# Designing a nanobody against a Kocuria YokE-like protein

The target is a YokE-like PH domain-containing protein from Kocuria.

Target sequence: MREDLTAACRPLGVIQRVVLREQLRRAEVLLDPAETVQVLAPGWWRGRRTLVVVTTSRLLLVRRELGCSTRDQVTYPLRGIGTLRVQACPPEGVRFRVSVGLDLEEFSVTRHVGLVEHALRGARS

Starting nanobody, numbered sequentially along the chain: QVQLQESGGGLVQAGGSLRLSCAVSGINVRSHSLYWYRQAPGKQRELVAIISFVGDPFYADSAKGRFTISRDNTKNTVYLQMDNLKPEDTAVYYCNAFRPVHEYWGQGTQVTVSS

In silico complex, binder last:
């Protein structure tokens, strides 16, 4: 496993690393050698348990693979993220709404909320 | 207008402790994610600690186990308790408040740790 991904897993905790094991494996495959993982966060995307990944260049939403669907992950360049809105939505956590070009994407983050905010706000400048 | 004013910096010997404060006016700290950053001479600004608007804390590896971020919503103030200080902790420390799309910075407070 990549050094940056291993380091980012440490704050995630043992339980979340086990729960998100498949998503972590897939994230490693999706990551570009030129980018560095800034944050991993557990959350929800389109009703499923999701690993939220923010790198130096991209936002990745990775949920469990279900058969032949290519919609089990999405990646967005950070430079394309326009607006960012956040709202506390217990019990799901904090809801993030981002615009990416003409698309509107929504996901929830249950831990590392401030770190996700930190990583996403810097990309919009 | 919104103001963030850091205080509590200074000169301290290695192994010592300091408590930084960030007095906030014009916004409520309760509704914002609050951050401490630091910048040593010749280096890029780096994240030290976060307390999110929902109370979820985070610490950079360099701060974990030694620093504690907290806030007092009644005093509208954010704190960074720094224990077991090391010379490599020498930097200007900045307070930051964020609520999309608004971001506010303090002017910084110098922390110097002598060996």
């Amino acid at each position: 496993m990549r050094e940056d991904l291993t380091a980012a897993c440490r704050p995630l905790g043992v339980i979340q690393r086990v729960v998100l094991r498949e998503q972590l494996r897939r994230a490693e495959v999706l990551l570009d050698p030129a980018e560095t993982v800034q944050v991993l966060a557990p959350g929800w995307w389109r009703g499923r348990r999701t690993l939220v990944v923010v790198t130096t260049s991209r936002l990745l939403l990775v949920r469990r693979e279900l058969g032949c669907s290519t919609r089990d992950q999405v990646t967005y360049p950070l430079r394309g993220i326009g607006t960012l809105r956040v709202q506390a939505c217990p019990p799901e956590g904090v809801r993030f709404r981002v615009s990416v070009g003409l698309d509107l994407e929504e996901f929830s983050v249950t831990r590392h909320v401030g770190l996700v905010e930190h990583a996403l706000r810097g990309a919009r400048s | 207008q919104v103001q963030l004013q850091e205080s509590g910096g200074g000169l301290v010997q290695a192994g010592g402790s300091l408590r930084l404060s960030c007095a906030v006016s014009g916004i409520n700290v309760r509704s914002h994610s609050l951050y401490w950053y630091r910048q040593a001479p010749g280096k890029q600004r780096e994240l030290v600690a976060i307390i999110s608007f929902v109370g979820d804390p985070f610490y950079a590896d360099s701060a974990k186990g030694r620093f504690t971020i907290s806030r007092d919503n009644t005093k509208n103030t954010v704190y960074l308790q720094m224990d077991n200080l090391k010379p490599e902790d020498t930097a200007v420390y900045y307070c930051n408040a964020f609520r999309p799309v608004h971001e506010y910075w303090g002017q910084g407070t110098q922390v110097t740790v002598s060996s």

All structures and outcomes here are computed predictions, not measurements.

## Along the target's helix

Problem: Do tyrosine in place of Asp56 and tryptophan in place of Phe98 impair this nanobody's binding?

Solution: Yes, predicted binding is badly impaired. Asp56 hydrogen-bonds to the target's backbone at His112 and Val113, while Phe98 rests against target Leu84, Glu117 and Arg121. Larger rings may not fit, but this candidate cannot be placed reliably.

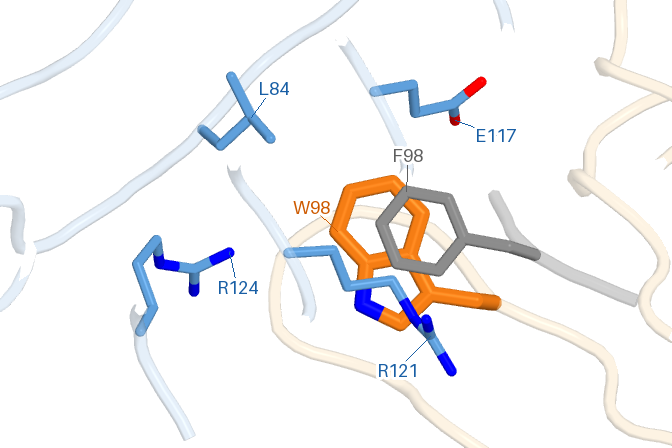
Tryptophan (orange) in place of Phe98 (gray), with target Leu84, Glu117 and Arg121 (blue). In every panel, a dashed line is a polar contact in that particular model; a bond that most other predictions lack is treated as absent in the text.

Problem: What happens to binding with aspartate in place of Tyr35 and serine in place of Asp56?

Solution: It likely drops sharply. Tyr35 hydrogen-bonds to target Glu117 and the Gly114 backbone. The new arrangement is uncertain, but aspartate probably falls short of both and may repel Glu117.

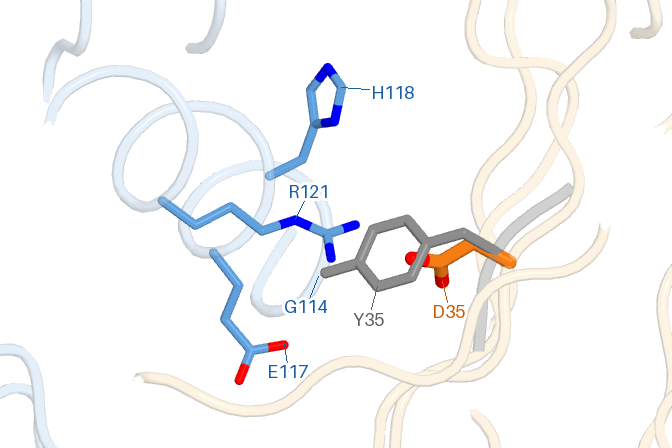
Aspartate in place of Tyr35, overlaid on the earlier pose, with target Gly114 and Glu117.

Problem: I'm curious: do leucine in place of Pro57 and asparagine in place of Val101 leave the target bound more firmly?

Solution: Yes, more firmly, as predicted. The contacts don't explain why: binder position 57 has no stable partner, position 101 still only grazes target Arg124, and Phe98 loses target Leu84. Both changes enter the working design.

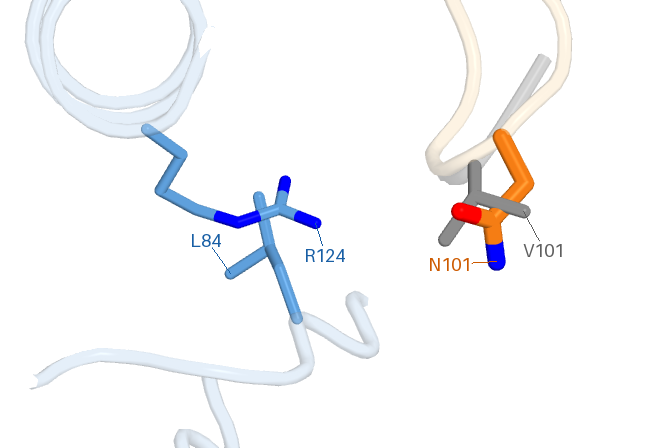
Asparagine in place of Val101, with target Leu84 and Arg124.

## CDR2 and its neighbours

Problem: Would tyrosine in place of Ile50 and leucine in place of Phe58 compromise the binder's hold?

Solution: Yes, likely severely, and no dependable complex emerges. Both original side chains lie against target Leu115, so enlarging one while shrinking the other may spoil a shared hydrophobic patch.

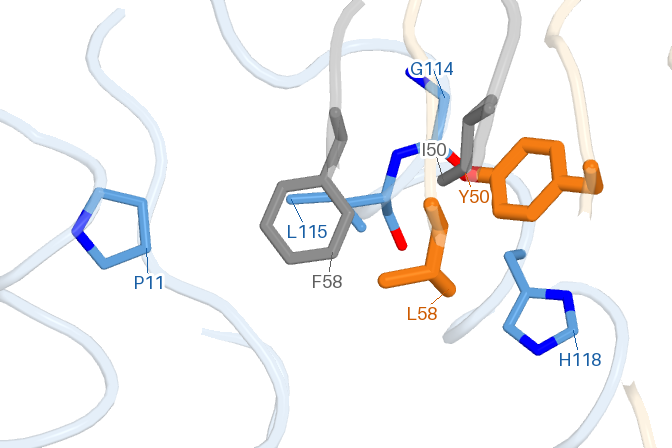
Tyrosine in place of Ile50 and leucine in place of Phe58, with target Pro11 and Leu115.

Problem: Is it correct that the candidate with asparagine in place of Asp56 and histidine in place of Asn101 outperforms the working design?

Solution: Incorrect; it is predicted to underperform badly, with no clear binding position. Asn101 hardly meets the target, so suspicion falls on Asp56, whose charge may strengthen its backbone hydrogen bonds and suit target Arg111.

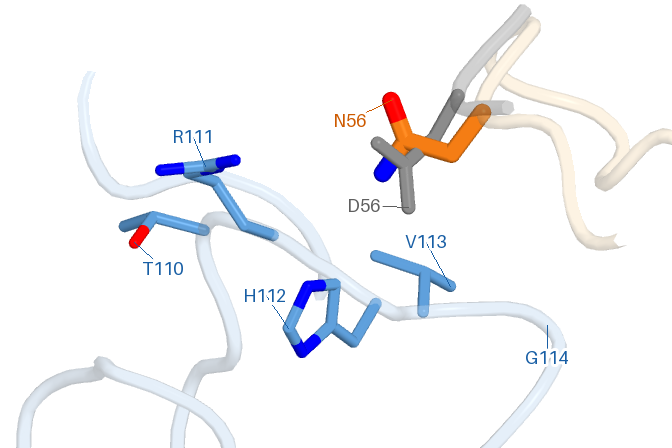
Asparagine in place of Asp56, with target Arg111, His112 and Val113.

Problem: Do tryptophan in place of Ser52 and serine in place of Phe98 impair binding?

Solution: Yes, modelled binding suffers greatly, and the placement is unreliable. Tryptophan may crowd target Val113, where Ser52 sits, while serine probably cannot cover target Glu117 and Arg121 as Phe98 does.

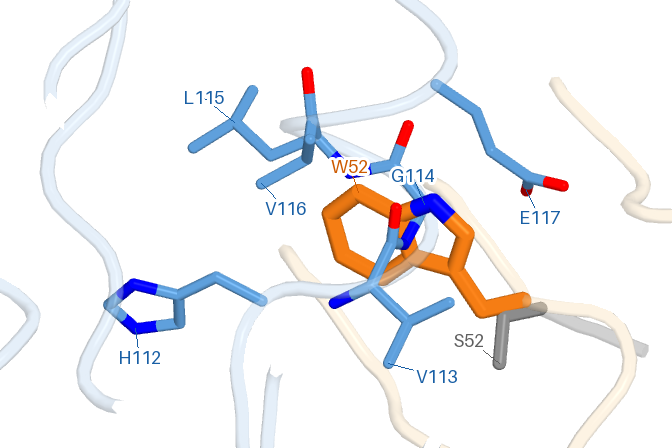
Tryptophan in place of Ser52, overlaid on the earlier pose, with target Val113 and Gly114.

Problem: What happens to binding with leucine in place of Ser33 and asparagine in place of Ser52?

Solution: It likely falls steeply. The new contacts are unclear, but leucine cannot reproduce Ser33's hydrogen bond to target Glu117, and asparagine may fit poorly beside target Val113.

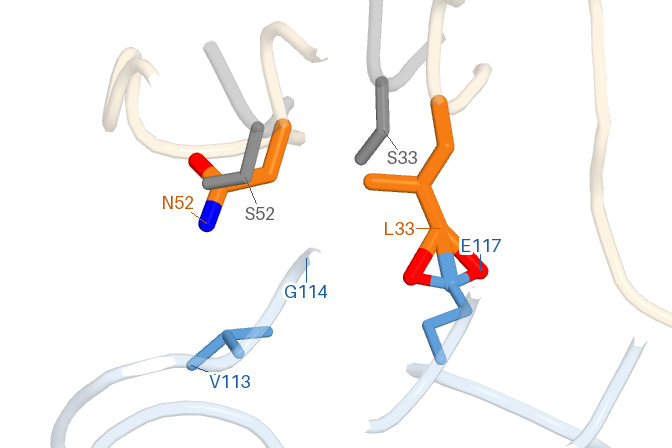
Leucine in place of Ser33 and asparagine in place of Ser52, with target Val113 and Glu117.

Problem: I wonder, do leucine in place of Phe58 and tyrosine in place of Phe98 secure the target more firmly?

Solution: No, far less firmly in the prediction, which leaves the geometry unsettled. Leucine may miss the contacts Phe58 makes with target Pro11 and Leu115, and tyrosine's hydroxyl may lack room near target Arg121.

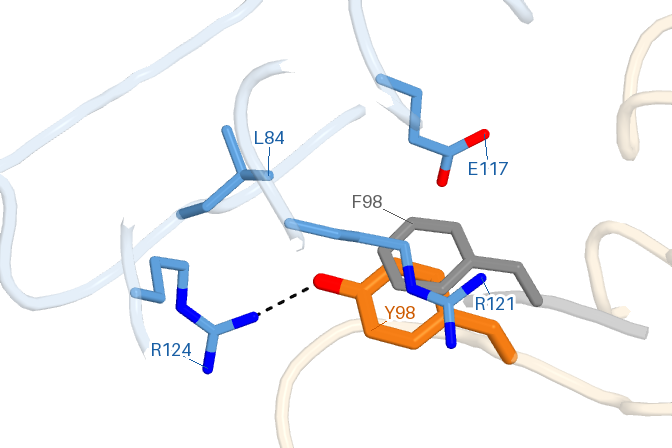
Tyrosine in place of Phe98, with target Glu117 and Arg121.

Problem: Would lysine in place of Ser52 and valine in place of Asp56 compromise the hold?

Solution: Yes, probably drastically, with no trustworthy fit. Valine's side chain cannot make Asp56's hydrogen bonds, and lysine brings length and positive charge where a small serine meets target Val113.

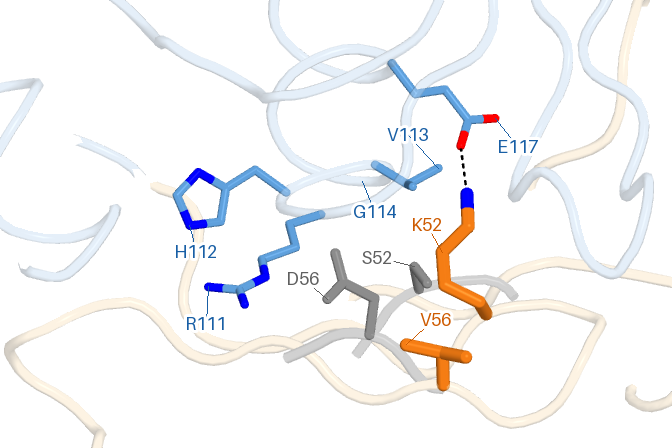
Lysine in place of Ser52 and valine in place of Asp56, with target His112 and Val113.

Problem: Is it correct that alanine in place of Ser33 and tyrosine in place of Asp56 improve on the working design?

Solution: Incorrect; computed binding is far weaker, and the interface is unresolved. Alanine lacks the hydroxyl that bonds to target Glu117, and tyrosine lacks the carboxylate that engages the target's backbone. Either loss could be responsible.

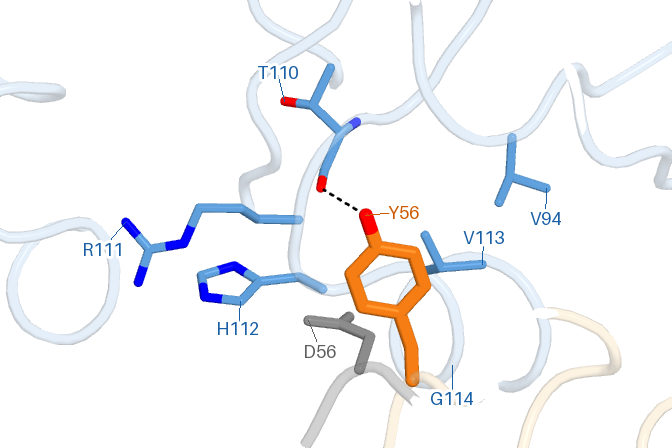
Tyrosine in place of Asp56, with target Arg111, His112 and Val113.

## CDR3 and the target's strands

Problem: Do leucine in place of Phe53 and tyrosine in place of Arg99 impair binding?

Solution: Yes, predicted binding is impaired. Leucine keeps Phe53's contacts with target Val86, Ala88 and Val94, trading Glu117 for Gln87. Binder position 99 has no steady partner either way. Elsewhere, Tyr37 loses its hydrogen bond to target Arg121, which may contribute.

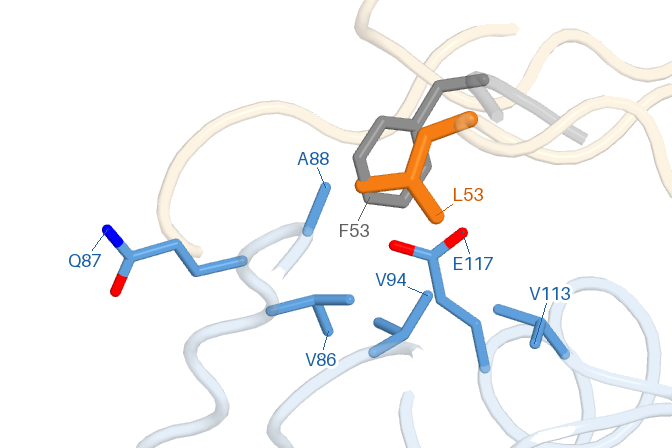
Leucine in place of Phe53, with target Val86, Ala88 and Val94.

Problem: What happens to binding with isoleucine in place of Phe58 and aspartate in place of Glu103?

Solution: It likely plunges, leaving no credible arrangement. Glu103 forms a salt bridge with target Arg121 that the shorter aspartate may not reach, and branched isoleucine may cover target Leu115 less well than Phe58.

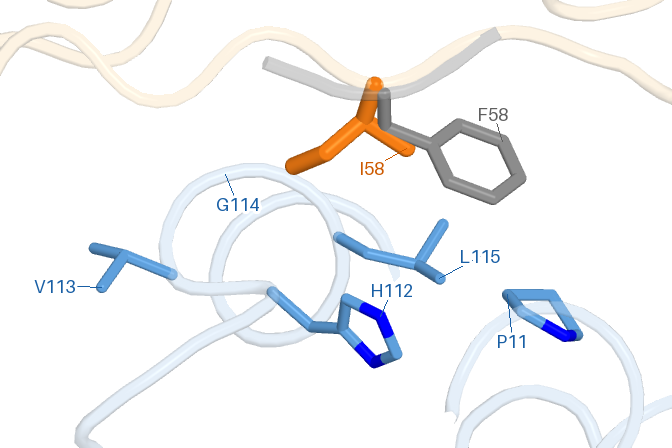
Isoleucine in place of Phe58, overlaid on the earlier pose, with target Pro11 and Leu115.

Problem: I'm curious: do glutamate in place of Asp56 and aspartate in place of Pro100 leave the target bound more firmly?

Solution: Yes, a firmer hold is predicted. Glu56 keeps the charge and both backbone hydrogen bonds, and now leans on target Arg111 and His112. Where Pro100 touched target Leu84 and Val86, Asp100 lies against positively charged target Arg85 and hydrogen-bonds to the Val86 backbone.

The binder's Arg99 and Asn101 also gain hydrogen bonds, to the target's backbone at Val86 and Leu84 respectively, and Phe98 regains target Leu84. Removing a rigid proline may let CDR3 settle along this strand, though neither change is tested alone. Both join the working design.

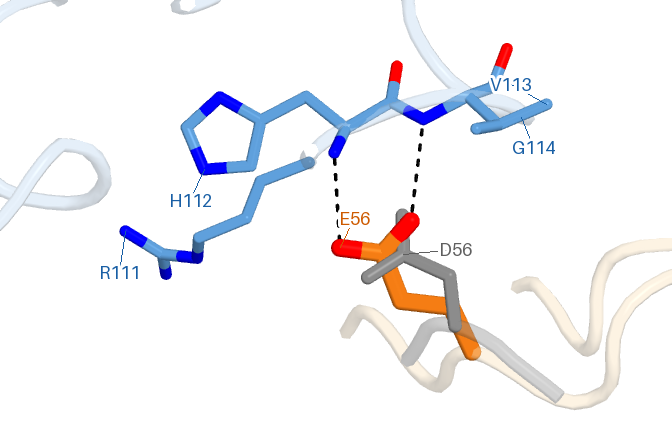
Glutamate in place of Asp56, with target Arg111, His112 and Val113.

## Around the target's Glu117

Problem: Would asparagine in place of Ser33 and glutamate in place of Tyr35 compromise the hold?

Solution: Yes, likely by a lot. Both original residues hydrogen-bond to target Glu117. The candidate's position is doubtful, but a new negative charge there could turn attraction into repulsion.

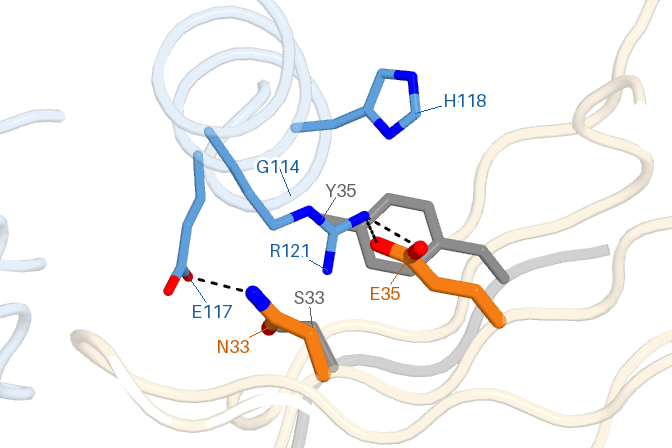
Asparagine in place of Ser33 and glutamate in place of Tyr35, with target Glu117 and Arg121.

Problem: Is it correct that threonine in place of Ser33 and asparagine in place of Ser52 beat the working design?

Solution: Incorrect; the candidate is expected to fall far behind. Threonine keeps the bond to target Glu117, but the binder's Tyr35 loses its own. Asn52 only brushes target Val113, where serine nestled, suggesting little tolerance for extra bulk.

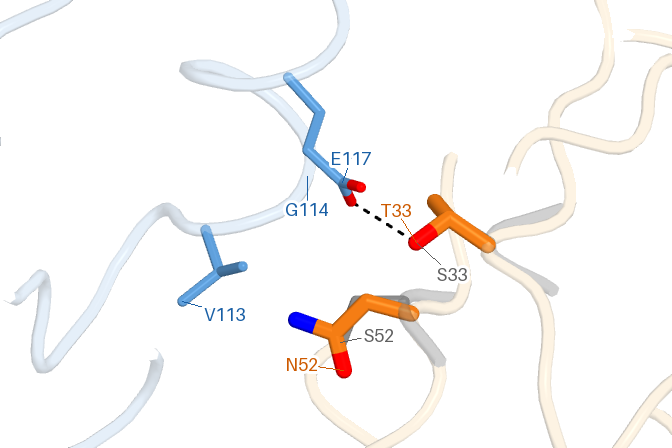
Threonine in place of Ser33 and asparagine in place of Ser52, with target Val113 and Glu117.

Problem: Do isoleucine in place of Tyr35 and tryptophan in place of Phe53 impair binding?

Solution: Yes, heavily, according to the prediction. Isoleucine touches target His118 but forfeits both of Tyr35's hydrogen bonds, and Asn96 loses its bond to target Arg121. Tryptophan gains one to target Glu117, apparently too little to compensate.

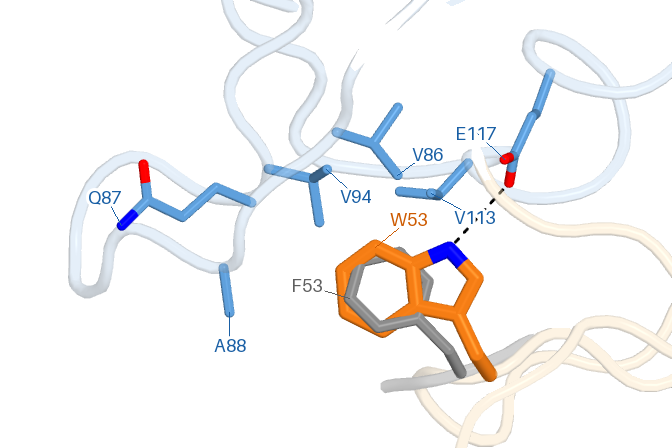
Tryptophan in place of Phe53, with target Val86, Val94 and Glu117.

Problem: What happens to binding with leucine in place of both Ser33 and Phe53?

Solution: It likely goes far down, with no convincing complex. An earlier candidate with Leu53 kept its contacts to target Val86, Ala88 and Val94 and suffered less, so losing Ser33's bond to target Glu117 may matter more.

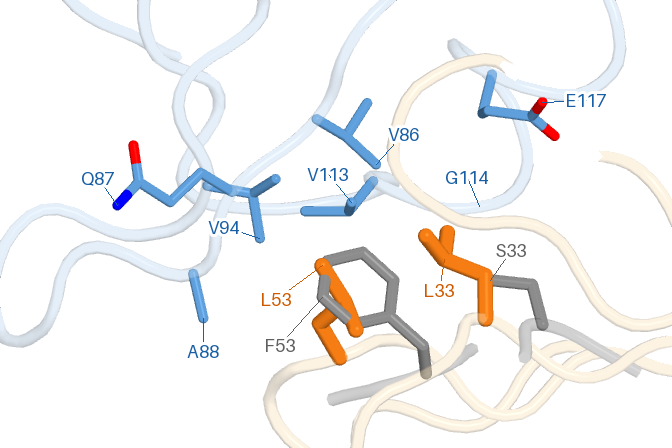
Leucine in place of Ser33 and Phe53, with target Val86, Val94 and Glu117.

Problem: I wonder, do glycine in place of Ser52 and leucine in place of Phe98 give a firmer hold?

Solution: No, the modelled hold is much looser and its geometry uncertain. Glycine removes the side chain touching target Val113, while leucine may not span target Leu84, Glu117 and Arg121 as the ring does.

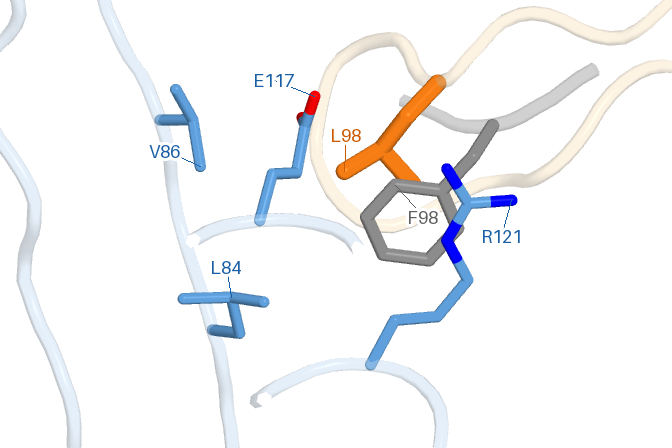
Leucine in place of Phe98, with target Leu84, Glu117 and Arg121.

Problem: Would asparagine in place of Ser33 and tyrosine in place of Phe58 compromise the hold?

Solution: Yes, it probably weakens. Asparagine preserves the hydrogen bond to target Glu117, and tyrosine still meets target Leu115. However, the binder's Arg99 and Asp100 lose their bonds to the target's Val86 backbone, perhaps through a small shift across the interface.

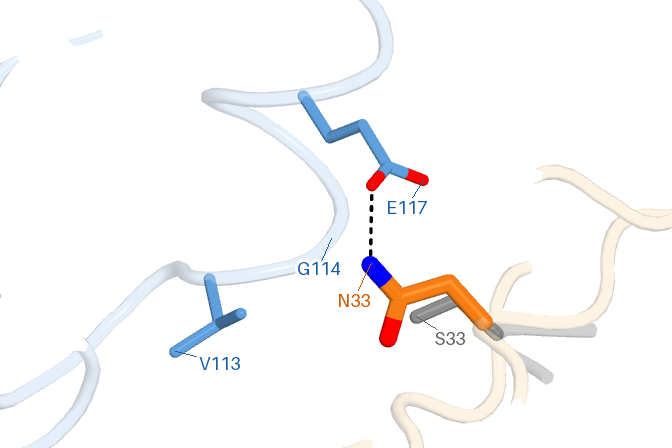
Asparagine in place of Ser33, with target Val113, Gly114 and Glu117.

## The whole interface

The best design carries glutamate in place of Asp56, leucine in place of Pro57, aspartate in place of Pro100 and asparagine in place of Val101. It is predicted to bind far better than the starting nanobody.

Final sequence: QVQLQESGGGLVQAGGSLRLSCAVSGINVRSHSLYWYRQAPGKQRELVAIISFVGELFYADSAKGRFTISRDNTKNTVYLQMDNLKPEDTAVYYCNAFRDNHEYWGQGTQVTVSS

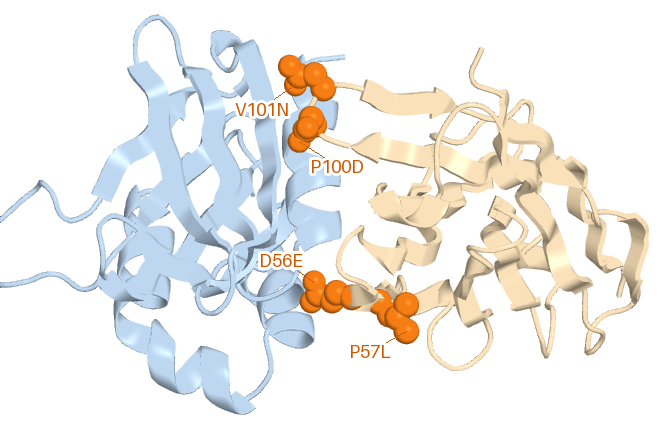
The final complex, with the target pale blue, the binder pale orange and changed side chains as orange spheres.

Along the target's helix, the predictions favor hydroxyls from binder Ser33 and Tyr35 for target Glu117. They surround target Arg121 with the binder's aromatic Phe98, hydrogen-bonding Tyr37 and Asn96, and acidic Glu103.

In CDR2, they favor an acid at position 56 for the target's backbone at His112 and Val113, and a small serine at 52. Hydrophobic Ile50 and Phe58 cover target Leu115, while Phe53 covers target Val86, Ala88 and Val94. In CDR3, polar Arg99, Asp100 and Asn101 hydrogen-bond along the target's strand.

Since every change comes paired, the cautions are inferences. The predictions argue against removing the acid at binder position 56, replacing Tyr35, resizing Ser33 or Ser52, or exchanging the phenylalanines at 53, 58 and 98, even for other aromatic rings.